Target, a RidA family protein: MNQSTTTETANLIEVRTEDAPAPVGPYSQAIRIHPGQGEASGGLVFVSGQIPLDPKTAKLVVGEIEDETRQVLANLKAVLEASGASLASVVKATVYLTDMSLFPRVNAIYAEAFDSDPAPARATVEVSALPLGAHVEIDAIARC

Starting binder, an 80-residue minibinder: RSAEFAEKFTGLTPEQIDAIEALFENARAEYALYLAGQGIYSEELLDELMERAEEELPPDATPWDVQEALKRVVRELISQ

Computed backbone of the complex, before any changes:
């Protein structure tokens, strides 16, 4: 029994998966929304920025920027798939780096993951810091 | 980490206990920023949040149990 809560949060669905890091703050792994009625109308999913945390250990991956980027994309993929989306259905991604000189190395791996045509819209920015000392973070908006 | 902390999680492996500990370390950083954004940050309030959330965890806690405990305790602390 719990409650029928579909009317309390109509059209907003929290996405949860054990295959990506659990959120330990006031946010969700992703929120799926439906702009129309019914499941046939499709929707959008907004995925929280992923840092290179290993979902089993809750610790940052130790290694090169390539190791960090692969973990970020694995986390992003897991949340997207739990949302009914995929890397191929991403329409916008934002890449956050603590050092823009890392961009070519991150981009090479990014390009393998986002190899759809057309490619997603993208921003890439340098920031002063990322959580827990990560060097790369990626968020995404996707069709689901 | 203290033996007292590890002893409460009788349903977890040592690796899982380490992960719970890491989650609390990550949560401490995140909730410090959150409380500051609410205008109520203090080290004492942050310590209380972490301690009360830890006290609520079952012996076989999952990462999601940690998240739910933190959410509930922070709501209680802000509403008081």

The site consisted mostly of target loops. Binder helix 2 lay against target V24, G25, P26, T57, A58, K59 and L132, while helix 4 met target R16, P23 and Q29. All structures and binding effects here were computed, and experiments might show otherwise. Below, residues belong to the binder unless marked as the target's.

The first step was N26M+E30Y. N26 had hydrogen-bonded to the target A58 backbone and touched target L132; E30 had rested on target V24, G25 and P26. Predicted affinity decreased sharply, and no reliable pose emerged. Methionine cannot replace that hydrogen bond, and tyrosine may have been too bulky.

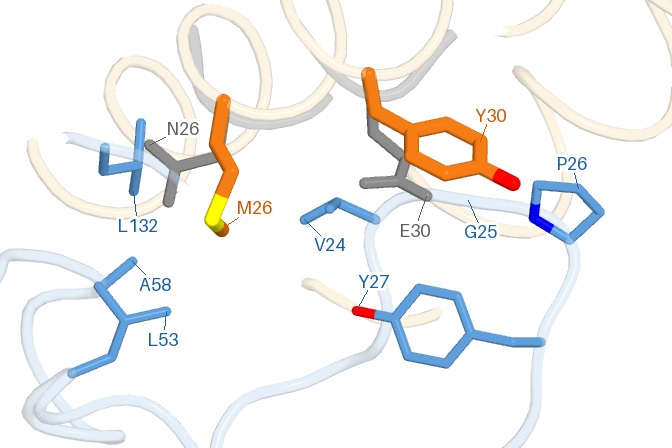
N26M+E30Y near target V24, P26, A58 and L132, with old side chains gray, new ones orange and target residues blue. These views use one predicted model apiece and draw its polar contacts as dashes; some don't hold up in repeat predictions, and the text doesn't count them.

In A22V+A27G, A22 had contacted target A58 and K59, and A27 target V24. The variant was a far poorer predicted binder, with no trustworthy placement. Glycine may have loosened helix 2, though neither mutation was tested alone.

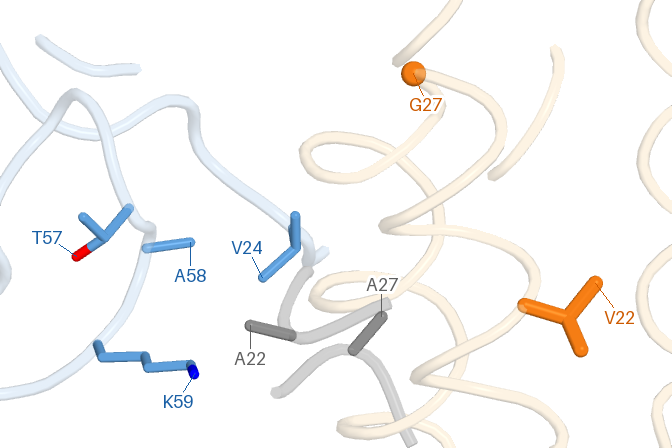
A22V+A27G laid onto the earlier pose, near target V24, A58 and K59.

E30K+W64A replaced the glutamate on target V24 to P26 and the tryptophan against target R16, P23 and Q29. The modelled interface deteriorated severely, leaving the pose uncertain. Removing the large ring plausibly cost helix 4 its anchor.

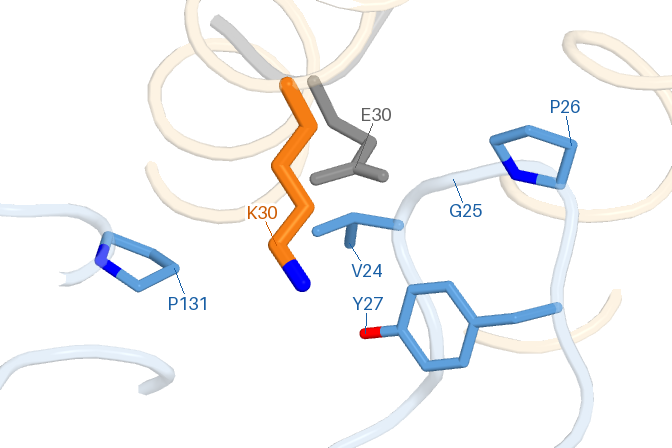
E30K beside target V24, G25 and P26.

A19L+N26M altered the alanine on target T57 and the asparagine bonded to target A58. Predicted affinity decreased. L19 reached target K56, T57 and A58, and M26 touched target V24, L53 and L132. However, the hydrogen bond vanished and A22 and L23 lost their contacts with that A58 loop, suggesting that the larger side chains displaced it.

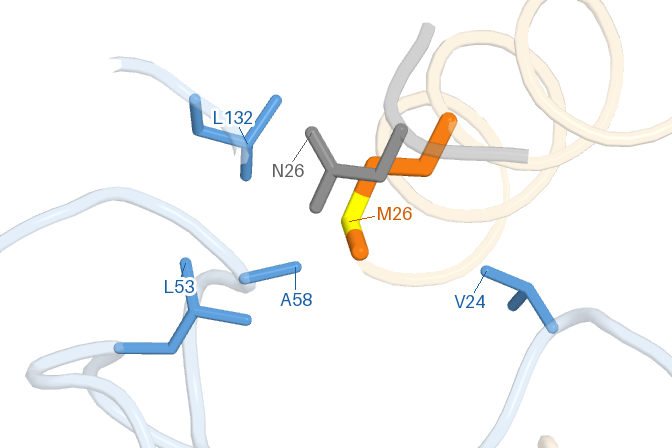
N26M among target V24, L53, A58 and L132.

N26D+Q67L changed the same asparagine, along with the glutamine lying on target P23. This was expected to be a much weaker binder, and it could not be placed with confidence. Aspartate resembles asparagine in shape but lacks its hydrogen-bond donor, which may have mattered.

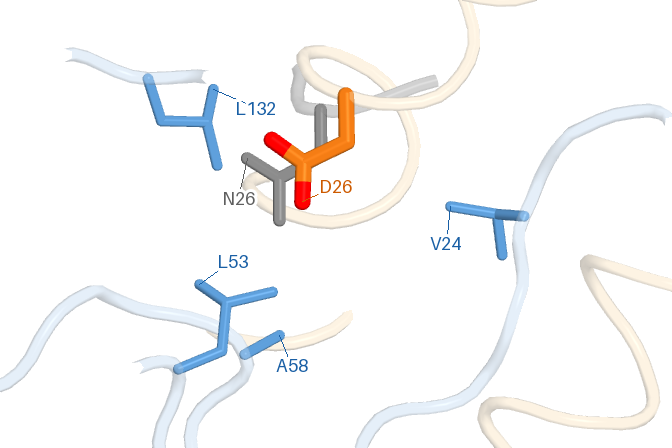
N26D near target A58 and L132.

Before L23A+P63E, L23 had packed against target V24 and A58, while P63 only grazed target A22. The modelled interface deteriorated. E63 settled on target A22, but A23 merely brushed target A58, so shortening the leucine probably left a gap.

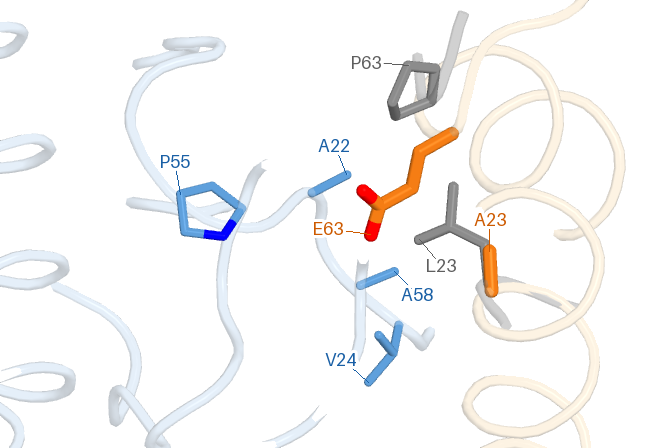
L23A+P63E near target A22, V24 and A58.

L23H+E30I changed that leucine and the glutamate over target V24 to P26. Predicted affinity increased, and this became the running best. H23 contacted target A22 and V24 and hydrogen-bonded to the target P23 backbone. I30 lay against target V24 and L132, and Q67 gained a bond to the target G25 backbone. A nonpolar side chain likely suited that hydrophobic patch better than a charge, although the two mutations shared the credit.

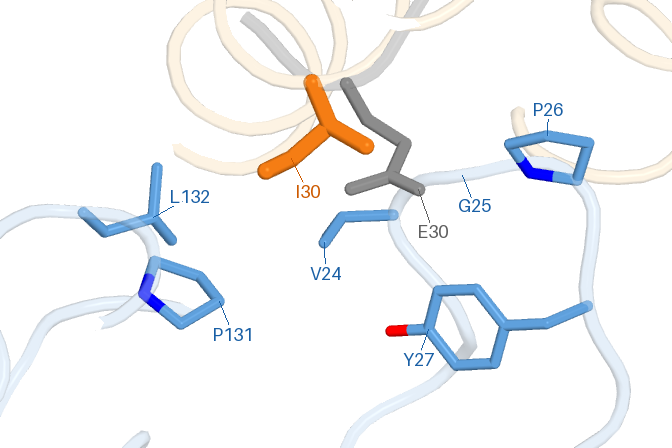
E30I near target V24, P26 and L132.

In A27S+K71Q, A27 had by now only skimmed target V24, and K71 sat near the like-charged target R16. Predicted affinity was essentially unchanged, so the running best stayed. Both new residues touched the target only lightly. Relief of the repulsion may have been offset by Q67 losing its hydrogen bond.

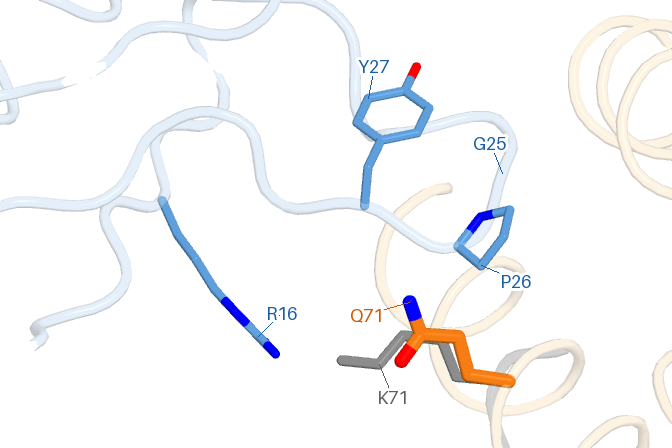
K71Q near target R16, G25, P26 and Y27.

Y34M+W64F replaced the tyrosine on target P26 and the tryptophan on target R16, A22, P23 and Q29. The modelled interface held level, and neither mutation was kept. M34 made no lasting contact, but F64 retained the tryptophan's partners and added target T17. A smaller aromatic ring apparently could serve here.

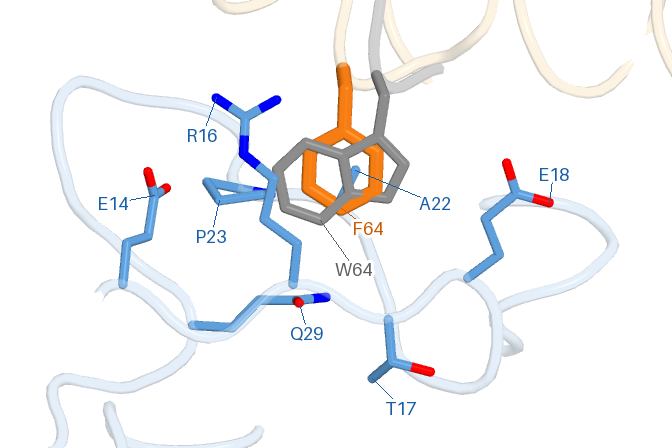
W64F near target R16, T17, P23 and Q29.

A22V+I30V involved the alanine on target A58 and K59 and the isoleucine on target V24 and L132. The variant was about as good a predicted binder and was not adopted. V22 kept its partners, V30 lost target L132, and D18 formed a salt bridge with target K59. Valine's acceptance here pointed toward glycine as the earlier problem in A22V+A27G.

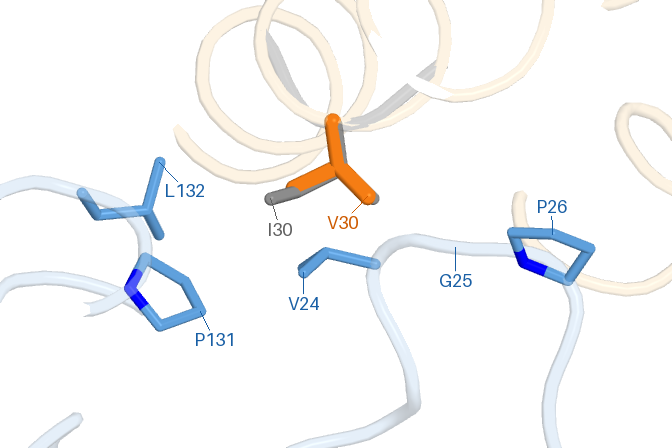
I30V near target V24 and L132.

In E51R+Q67S, E51 on helix 3 had no steady target contact, while Q67 touched target P23 and bonded to the target G25 backbone. The modelled interface improved, giving a new running best. R51 stayed out of contact, whereas S67 hydrogen-bonded to the target P23 backbone. W64 gained a bond to the target T17 backbone, and K71 left target R16 for target P26. The short serine perhaps let helix 4 sit closer, though R51 may also have contributed.

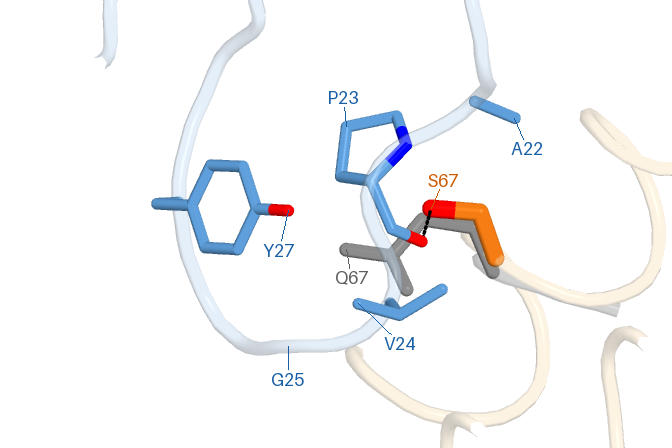
Q67S beside target P23 and G25.

A29P+K71P changed an alanine at the edge of target L132 and the lysine that now lay on target P26 and bonded to the target Y27 backbone. A weaker binder was predicted. P29 remained peripheral, P71 lost steady contact, and I30 came off target L132. Prolines lack a backbone NH and probably distorted the helices.

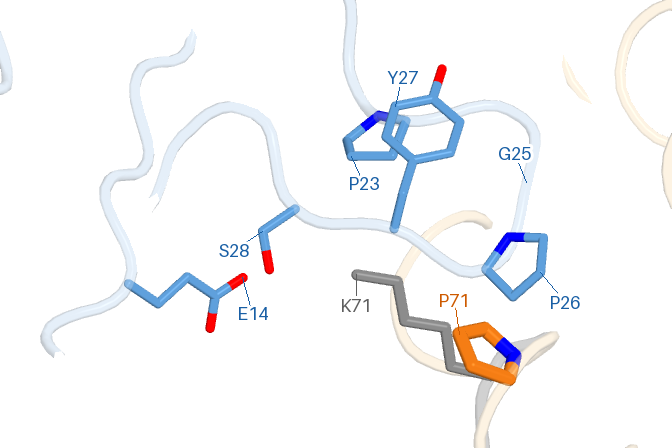
K71P near target P26 and Y27.

A27L+Y34W enlarged the residues resting on target V24 and P26, respectively. Predicted affinity decreased. L27 still met target V24, but W34 had no stable partner, and H23 and K71 lost their backbone hydrogen bonds. The extra bulk may have pushed the target loop away.

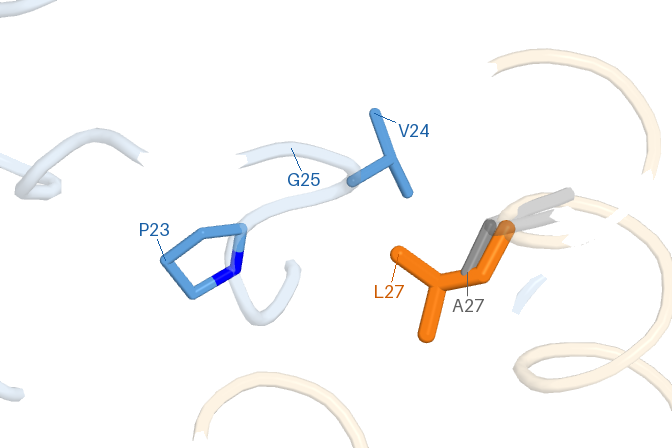
A27L beside target P23, V24 and G25.

A3P+E68D paired a helix 1 position outside the interface with the glutamate that formed a salt bridge to target R16 but sat near target E14. Predicted affinity hardly moved, and the running best stood. P3 made no lasting contact. D68 kept the salt bridge, losing both the packing on target R16 and the nearby like charge, effects that perhaps cancelled.

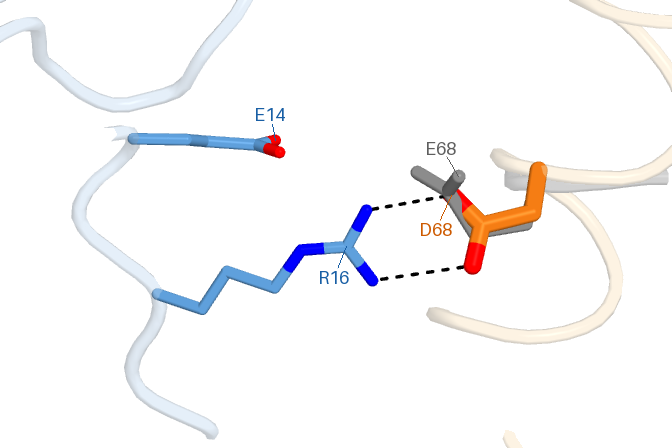
E68D near target E14 and R16.

In A19M+N26E, A19 had touched target T57, and N26 had contacted target V24 and L132 while bonding to the target A58 backbone. The result was a far poorer predicted binder. M19 added target K56. E26 kept the packing but lost the hydrogen bond, and W64 lost its own to target T17. A charge on this nonpolar patch was probably costly.

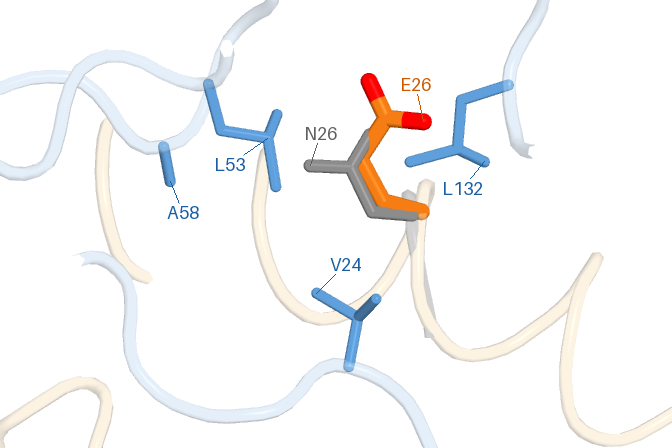
N26E among target V24, A58 and L132.

H23F+K71Q replaced residues bonded to the backbones of target P23 and Y27, respectively. The modelled interface was about equally good, and the mutations were not retained. F23 packed against target A22, P23, V24 and A58, seemingly making up for the lost bond. Q71 stayed on target P26 and bonded to the target G25 and Y27 backbones.

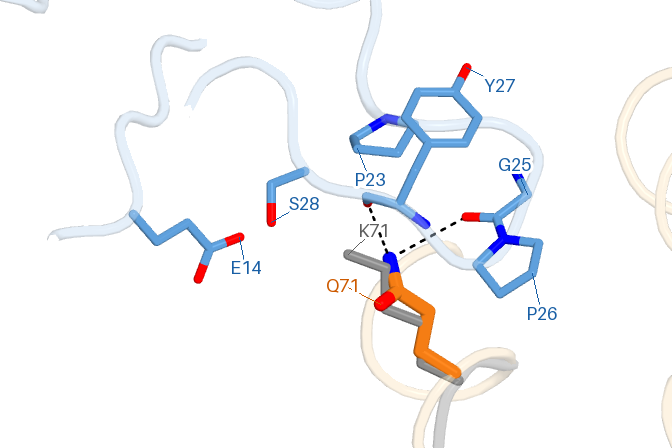
K71Q near target G25, P26 and Y27.

A27R+I30L altered two residues on target V24, with I30 also reaching target L132. Predicted affinity decreased steeply, and no dependable pose was found. Arginine likely crowded a space suited to small residues, though leucine's different branching could also have hurt.

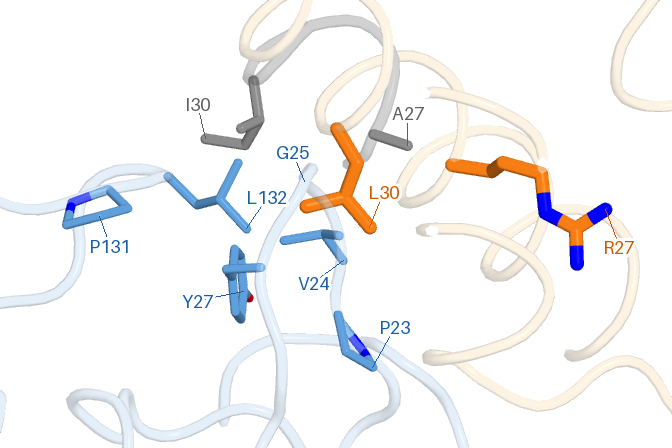
A27R+I30L laid onto the earlier pose, near target V24 and L132.

In W64Y+K71N, W64 had covered target R16, A22, P23 and Q29 and bonded to the target T17 backbone; K71 had engaged target P26 and Y27. The variant was expected to bind more weakly. Y64 kept the packing but bonded to target Q29 instead. N71 only grazed target P26, probably being too short to reach as lysine and glutamine had.

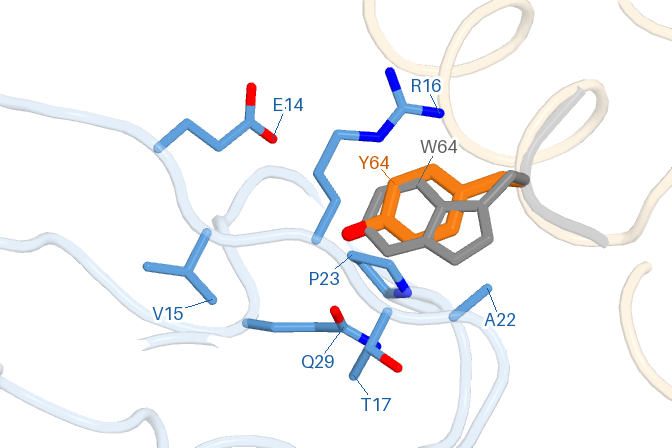
W64Y near target R16, T17, P23 and Q29.

The best design overall carried L23H+E30I+E51R+Q67S. It was a far better predicted binder than the start, with a confidently modelled interface.

Its sequence: RSAEFAEKFTGLTPEQIDAIEAHFENARAIYALYLAGQGIYSEELLDELMRRAEEELPPDATPWDVSEALKRVVRELISQ

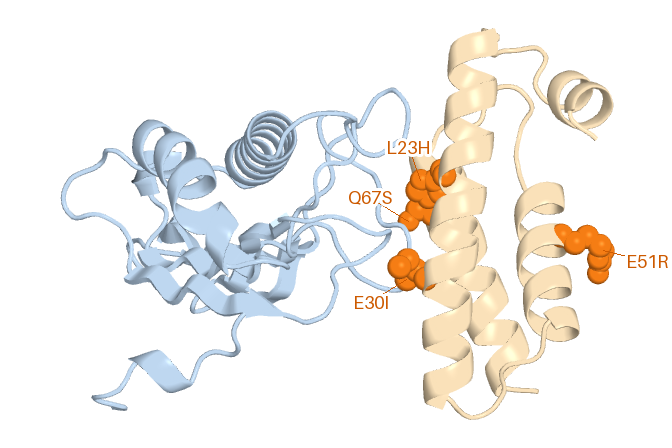
The final complex, with the target pale blue, the binder pale orange and the changed side chains as orange spheres.

Mutations always came in pairs, so preferences at single positions remained inferences. On helix 2, the predictions favored asparagine at 26, bonding to the target A58 backbone; every variant that replaced it fared worse. They favored isoleucine or valine at 30 against target V24, a ring such as histidine or phenylalanine at 23, and small residues at 19 and 27. Y31 and Y34 covered target P26.

On helix 4, they favored tryptophan or phenylalanine at 64, serine at 67 on the target P23 backbone, an acid at 68 facing target R16, and a long hydrogen-bond donor at 71 reaching the target Y27 backbone. They argued against acids or methionine at 26, glycine or bulk at 27, alanine at 23 or 64, and prolines within the contacting helices. Overall, the models favored close nonpolar packing combined with hydrogen bonds to the exposed backbone of the target's loops.